The target is a YqcC-like domain-containing protein from Pasteurellaceae, possibly a single domain of it: MKTKVRQHLTDLEIALRTHKQWDAVAPSLEDLANDQPFCIGTLSPTQWLQWVFIPRMHALLDAGADLPRNFSITPYLEEALKDESYLKAIHQPVLLIELLLKD

The starting design is a 76-residue minibinder: QPYYNYTDDDLREVAEIVQGVINFYGRSFTREQLKLIARIYALALARRAGHPGDRIVPEEDLERVLEFLEELLAAQ

Co-folded model of the target and the binder:
Amino acid sequence: MKTKVRQHLTDLEIALRTHKQWDAVAPSLEDLANDQPFCIGTLSPTQWLQWVFIPRMHALLDAGADLPRNFSITPYLEEALKDESYLKAIHQPVLLIELLLKD
Amino acid sequence: QPYYNYTDDDLREVAEIVQGVINFYGRSFTREQLKLIARIYALALARRAGHPGDRIVPEEDLERVLEFLEELLAAQ
């Protein structure tokens, strides 16, 4: 399970990089401290994936901590990225993580 | 079609998705933040049902989502 989650996180990073959605410069600490769900208002959906979702999941895996289970973020991506040609590429690795972590 | 009429089944589906966001974060959100999440998913649901231009979710439907969400959270 943990090896598969790490692979899907890697595939997500590859998809973001391939579609030029991997920024070299981090958002400001203020923008990252946004307490809105998905950092709405300060981060784009792909910035949220790059700077919040991927690092948080890796940190939990590296610490041997419990991963969140039964969560849904793919519906947010579907709506927020509905007009983007790369939606399918981003969606697939995240959906596979959700399915692995569903009871 | 001027706007989508949400059924209770639609609104329960939205509430389950909102529950999934709460599960990811490991915490809840304010009522207004929960309505923001609910609005996003209700609009996505309307788009899938053939109403891609709808920009309004009636406030009573958002309140209904939060009622269903409360039921879901109480059951877990």

The site comprises a target loop from Asp35 to Ile40, a hydrophobic pocket lined by Trp48, Phe53, Pro68 and Phe71, and a helix bearing Pro75, Tyr76, Glu78 and Glu79. The binder's first helix covers the pocket, its second faces the target helix, and both touch the loop. All structures here, and all gains, losses and ties, are computed rather than measured.

Each design makes substitutions in the parent, the best binder so far.

## Design 1: positions 25, 36 and 55

The substitutions are Tyr25→Phe/Leu36→Phe/Arg55→Asp. Binder Tyr25 hydrogen-bonds to target Trp48 and the Phe38 backbone, Leu36 touches target Ile40, and Arg55 has no steady partner. Predicted affinity falls. Both phenylalanines pack against the target, but position 25 loses its hydrogen bonds, so the missing hydroxyl may contribute.

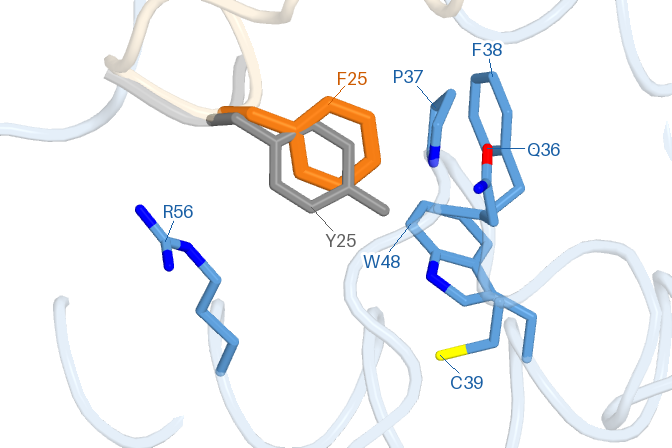
Tyr25→Phe near target Pro37, Phe38 and Trp48, with the old side chain gray, the new one orange and target residues blue. The close-ups each come from a single predicted structure, whose polar contacts are dashed; a bond that most other predictions lack is treated as absent in the text.

## Design 2: positions 24, 33 and 47

Phe24→Met/Gln33→Tyr/Arg47→Asn replaces the ring in the pocket, a glutamine hydrogen-bonded to target Asp35 and Gln36, and an arginine paired with target Glu79. The design is predicted to bind far worse. Met24 stays in the pocket but misses target Trp48, Tyr33 trades hydrogen bonds for packing, and Asn47 holds no contact. Any of these losses could matter.

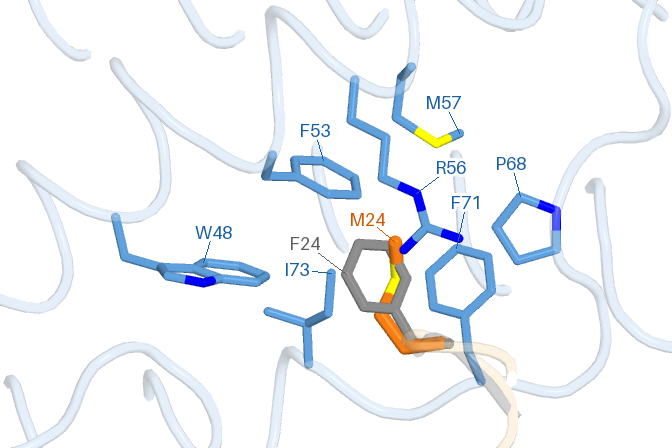
Phe24→Met among target Trp48, Phe53, Pro68 and Phe71.

## Design 3: positions 25 and 33

Tyr25→Arg/Gln33→Ser changes two residues that hydrogen-bond to the target loop and rest on its Pro37. Predicted affinity is about level, and the parent stays. Arg25 forms a salt bridge and a hydrogen bond with target Asp35, while Ser33 keeps a bond to target Gln36. The new charge pair may offset the tyrosine's lost bonds.

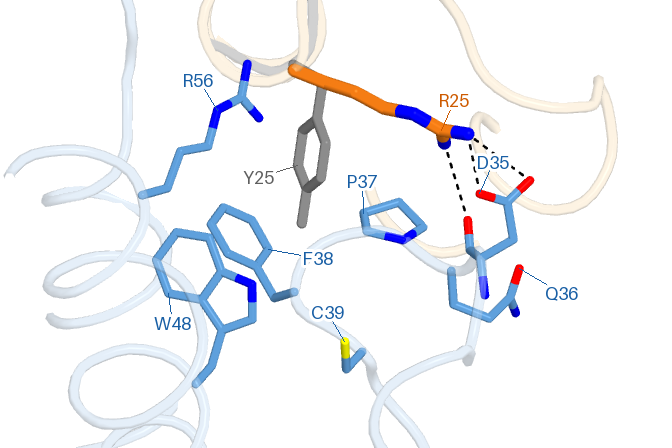
Tyr25→Arg beside target Asp35, Pro37, Phe38 and Trp48.

## Design 4: positions 36 and 40

In Leu36→Lys/Ile40→Val, the old leucine touches target Ile40, and the binder's own Ile40 lies against target Tyr76 and Glu79. The design is predicted to bind about as well and is not carried forward. Lys36 has no lasting contact, and Val40 reaches only target Glu79, suggesting that the lost packing is dispensable here.

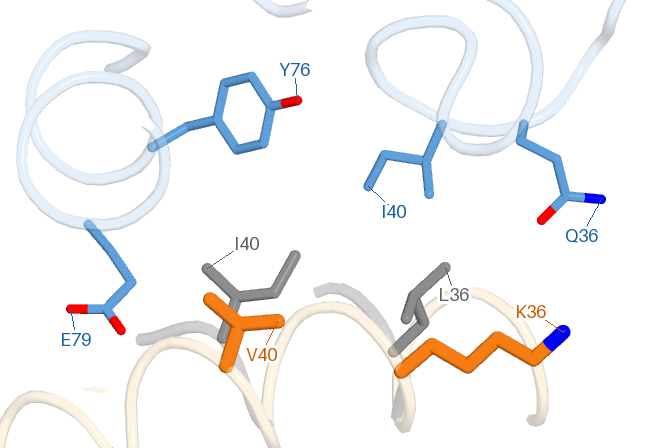
Binder Ile40→Val and Leu36→Lys with target Gln36, Ile40, Tyr76 and Glu79.

## Design 5: positions 20 and 24

Gly20→Phe/Phe24→Ile alters the pocket residue and a glycine whose backbone hydrogen-bonds to that of target Ser72. By the model, this design is far less likely to bind, and it cannot be placed reliably. Glycine lets backbones approach closely, so a ring at position 20 plausibly obstructs docking, although its effect is not isolated.

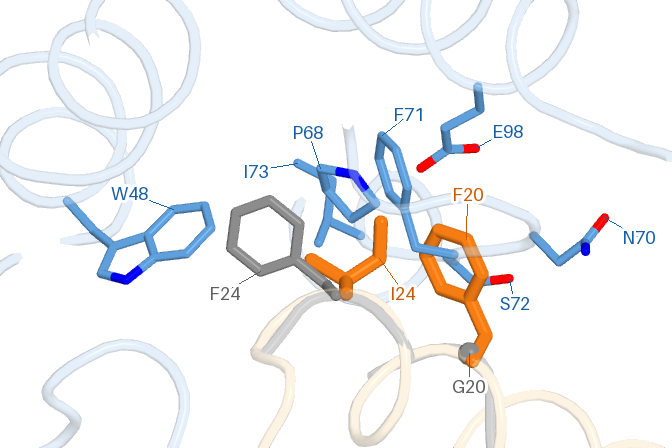
Phe24→Ile and Gly20→Phe, laid onto the parent's pose, near target Trp48, Phe71 and Ser72.

## Design 6: positions 36 and 44

Leu36→Arg/Ala44→Ile enlarges residues touching target Ile40 and Glu79, respectively. The result is a poorer predicted binder. Both contacts persist, and Arg36 hydrogen-bonds to target Gln36, but binder Gln33 loses its bond to that residue and binder Arg47 stops packing against target Lys82. The new bond may merely replace an old one, while branched Ile44 may disturb its neighbours.

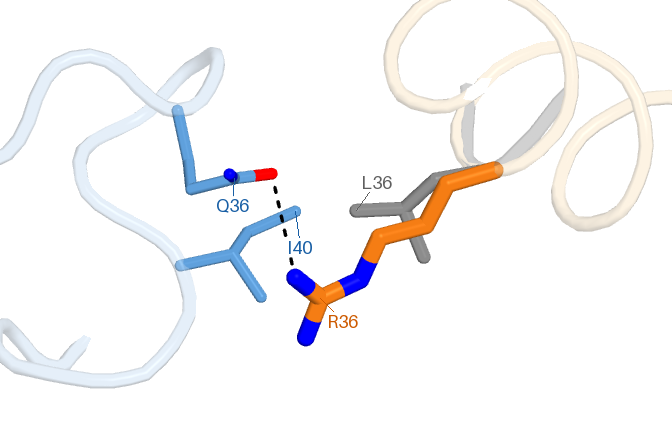
Leu36→Arg next to target Gln36 and Ile40.

## Design 7: positions 24 and 43

Phe24→Lys/Leu43→Phe changes the pocket ring and a leucine that only grazes target Glu79. Predicted affinity falls steeply. No dependable complex emerges, but the cost of burying lysine's charge in a hydrophobic pocket is a likely cause.

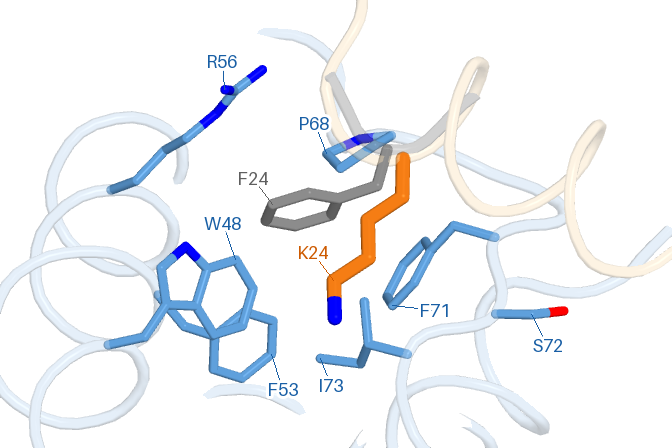
Phe24→Lys, overlaid on the parent's pose, among target Trp48, Phe53 and Phe71.

## Design 8: positions 24 and 41

Phe24→Ile/Tyr41→Met removes two rings, one from the pocket and one from target Pro75 and Tyr76. This design is predicted to bind better and becomes the parent. Ile24 packs only against target Phe71, while Met41 keeps the tyrosine's partners and adds target Phe38. Binder Tyr25 and Leu43 gain packing on target Trp48 and Glu79, respectively, and together these gains may outweigh the emptier pocket. Since Ile24 is tolerated here, Phe20 looks the likelier problem in design 5.

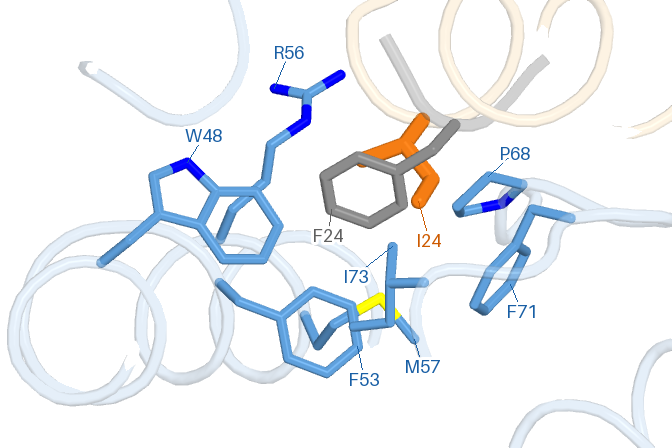
Phe24→Ile with target Trp48, Phe53, Pro68 and Phe71.

## Design 9: positions 24 and 41

Ile24→Trp/Met41→Tyr puts rings in place of the isoleucine on target Phe71 and the methionine spanning target Phe38, Pro75 and Tyr76. The design is predicted to bind worse. Trp24 touches much more of the pocket, including target Val52 and Met57, and Tyr41 trades target Phe38 for a hydrogen bond to the Ser72 backbone. These richer contacts do not explain the decline, though tryptophan may crowd the pocket.

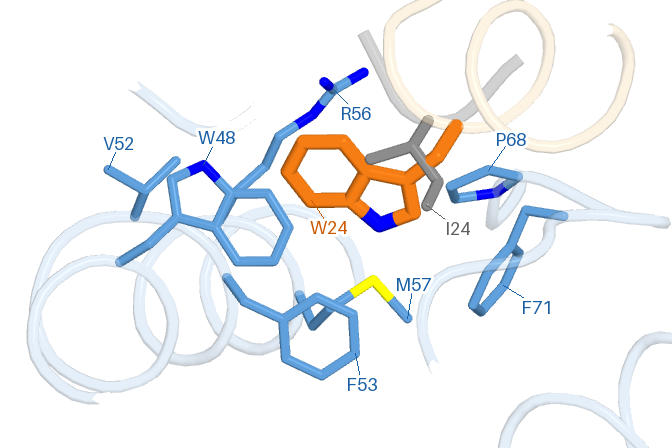
Ile24→Trp among target Trp48, Val52, Phe53, Met57 and Phe71.

## Design 10: positions 21 and 37

Val21→Ile/Ile37→Asn changes residues resting on target Phe38 and Pro37, respectively. This is a far poorer predicted binder. Ile21 touches both loop residues, but Asn37 hardly reaches either. A polar amide probably suits this nonpolar patch badly, and asparagine is also a weak helix former, though the added bulk at position 21 could share the blame.

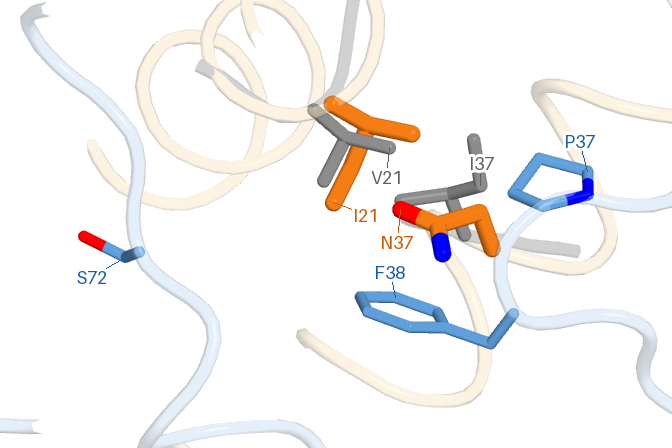
Val21→Ile and Ile37→Asn near target Pro37, Phe38 and Ser72.

## Design 11: positions 24, 41 and 51

The substitutions are Ile24→Phe/Met41→Tyr/His51→Phe. In the parent, Ile24 meets target Phe71, Met41 links target Phe38 to the target helix, and His51 sits in a loop without a stable partner. Predicted affinity falls sharply. Phe24 refills the pocket, Tyr41 lacks the contact with target Phe38, and Phe51 makes no steady contact. The contacts hardly account for so large a drop. Only Phe51 distinguishes this sequence from the start, so an indirect effect through the binder's loop is possible.

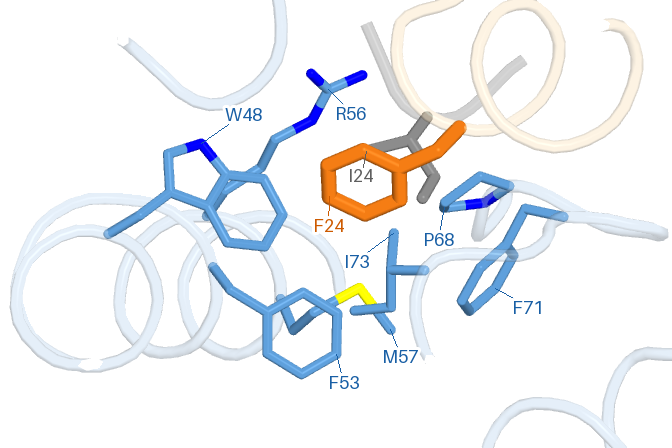
Ile24→Phe beside target Trp48, Phe53, Phe71 and Ile73.

## Design 12: positions 20, 43 and 44

Gly20→Tyr/Leu43→Arg/Ala44→Gln replaces a glycine skimming target Asn70 and Phe71, a leucine on target Glu79 and an alanine on target Pro75. The model finds binding far less likely and gives no trustworthy placement. As in design 5, a ring at position 20 may keep the first helix from approaching, although the other substitutions cannot be cleared.

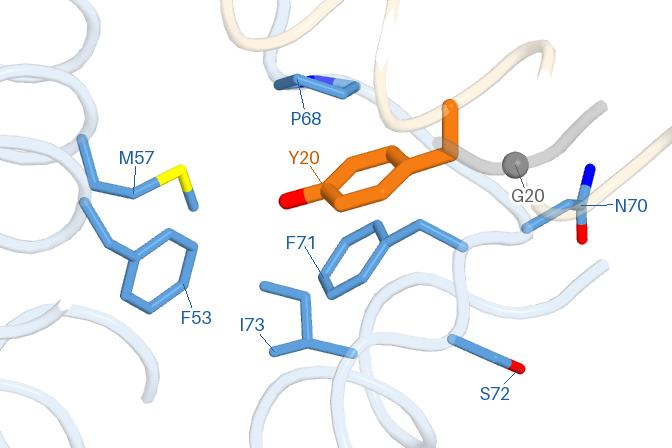
Gly20→Tyr near target Asn70, Phe71 and Ser72.

## Design 13: positions 24 and 36

Ile24→Arg/Leu36→Lys puts positive charges where the parent touches target Phe71 and Ile40. The design is predicted to bind much worse, and its docking is uncertain. Lys36 is tolerated in design 4, so suspicion rests on arginine, whose charge would be poorly accommodated in the pocket.

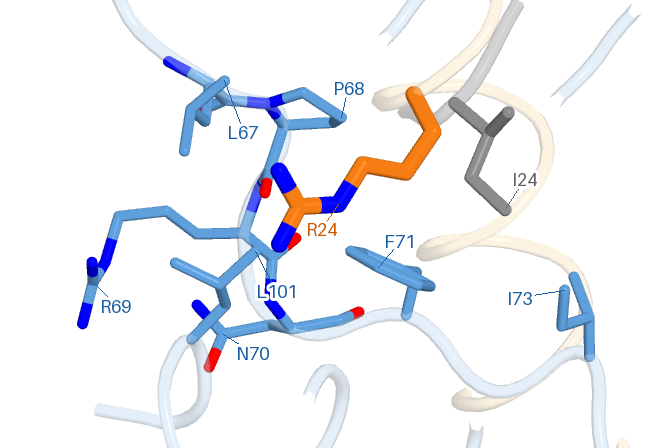
Ile24→Arg, laid onto the parent's pose, near target Pro68, Arg69 and Phe71.

## Design 14: positions 41, 43 and 48

Met41→Val/Leu43→Glu/Arg48→Glu alters the methionine on target Phe38, Pro75 and Tyr76, the leucine on target Glu79 and the arginine salt-bridged to target Glu78. Predicted affinity falls a long way. Val41 reaches only target Pro75, and each new glutamate sits near a target glutamate. Charge repulsion and reduced packing probably act together.

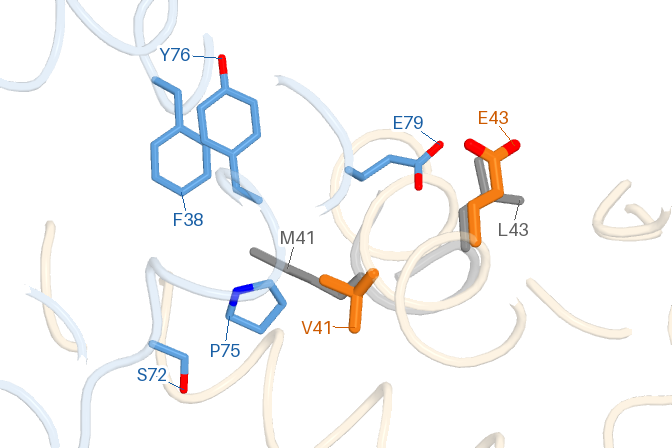
Met41→Val and Leu43→Glu with target Phe38, Pro75, Tyr76 and Glu79.

## Design 15: positions 17 and 24

Ile17→Gly/Ile24→Phe replaces one isoleucine lying on target Ser72 and Pro75 and another on target Phe71. The result is a better predicted binder and the new parent. Gly17 makes little contact, while Phe24 engages target Trp48, Phe53, Arg56, Pro68 and Phe71. Binder Gly20 and Asn23 regain hydrogen bonds to the target backbone at Ser72 and Asn70. Those bonds also return in design 11, so they are not sufficient alone. Less bulk at position 17 may help the helix settle with its ring in the pocket.

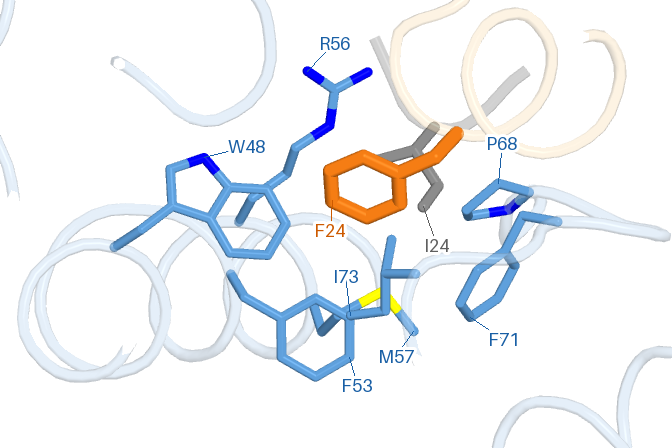
Ile24→Phe among target Trp48, Phe53, Arg56, Pro68 and Phe71.

## Design 16: positions 41, 49 and 54

The substitutions are Met41→Tyr/Ala49→Leu/Asp54→Val. Met41 now touches only target Pro75, Ala49 has no regular partner, and Asp54 forms a salt bridge with target Lys82. Predicted affinity rises, making this the parent. Tyr41 packs against target Ser72, Pro75 and Tyr76 and hydrogen-bonds to the Ser72 backbone, while neither Leu49 nor Val54 holds a target contact. Tyrosine may repay the lost salt bridge, but it also appears in designs 9 and 11, so its value may depend on its surroundings, or the other substitutions may help indirectly.

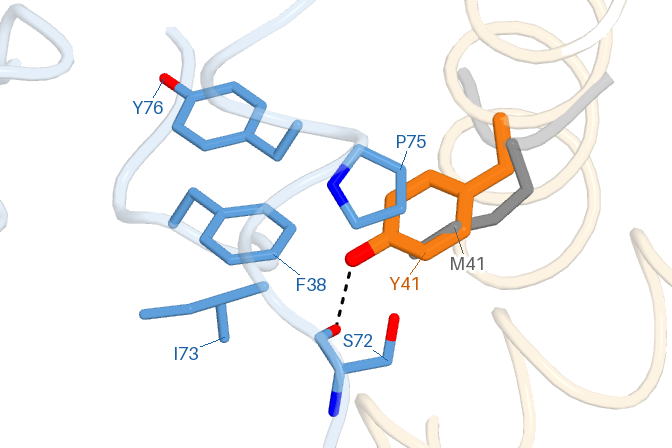
Met41→Tyr beside target Ser72, Pro75 and Tyr76.

## Design 17: positions 24, 40 and 41

Phe24→Gln/Ile40→Phe/Tyr41→Ile changes the pocket ring, the isoleucine on target Tyr76 and Glu79, and the tyrosine bonded to target Ser72. By the model, the design is much less likely to bind, and no reliable arrangement is found. A polar amide in the pocket is a plausible cause, perhaps compounded by reshaped packing along the second helix.

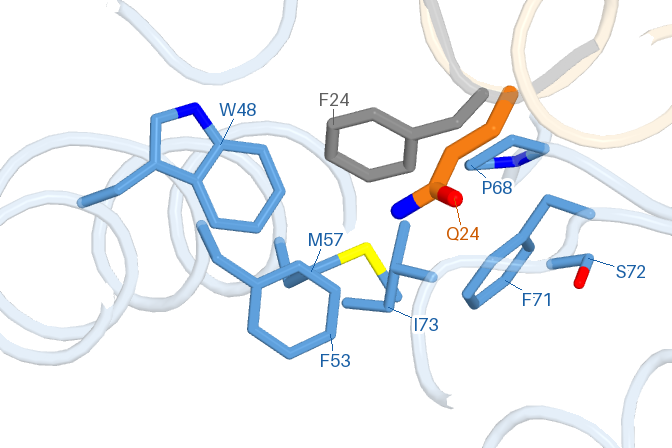
Phe24→Gln, overlaid on the parent's pose, with target Trp48, Phe53 and Phe71.

## The best design and what the target wants

Design 16 ranks highest in the series: QPYYNYTDDDLREVAEGVQGVINFYGRSFTREQLKLIARIYALALARRLGHPGVRIVPEEDLERVLEFLEELLAAQ

It is predicted to bind far better than the start, with a confidently modelled interface. Positions 24 and 41 have returned to their starting residues, leaving Ile17→Gly/Ala49→Leu/Asp54→Val as the net change. None of these makes a substantial target contact, so the gain is probably indirect, through the binder's shape or seating.

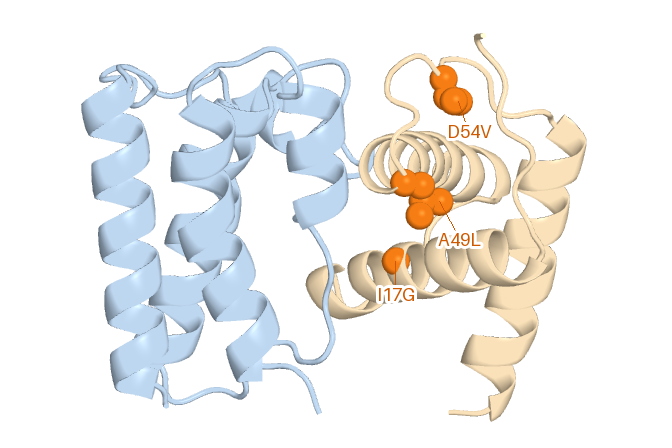
The whole complex, with the target pale blue, the binder pale orange and side chains that differ from the start as orange spheres.

On the binder's first helix, the predictions favor a hydrophobic residue at position 24 for the target's aromatic pocket. Phenylalanine serves in the best design and isoleucine can be tolerated, whereas designs carrying methionine, tryptophan, glutamine, lysine or arginine rank lower. They also favor glycine over a ring at position 20, with Asn23 bonding to the target backbone nearby. Position 25 appears to need a hydrogen-bonding side chain, either tyrosine or possibly arginine.

Against target Pro37 and Phe38, the predictions favor nonpolar packing from binder Val21, Phe29 and Ile37, flanked by hydrogen bonds from binder Arg27 and Gln33. Along the target helix, they favor tyrosine or methionine at binder position 41, depending on context, a small residue at 44, and arginine at 48 opposite target Glu78. Binder positions 36 and 40 allow some variation.

Because every design combines substitutions, these preferences are inferences. The predictions argue most clearly against bulk at position 20, polar side chains in the pocket or at position 37, and acidic residues facing target Glu78 and Glu79.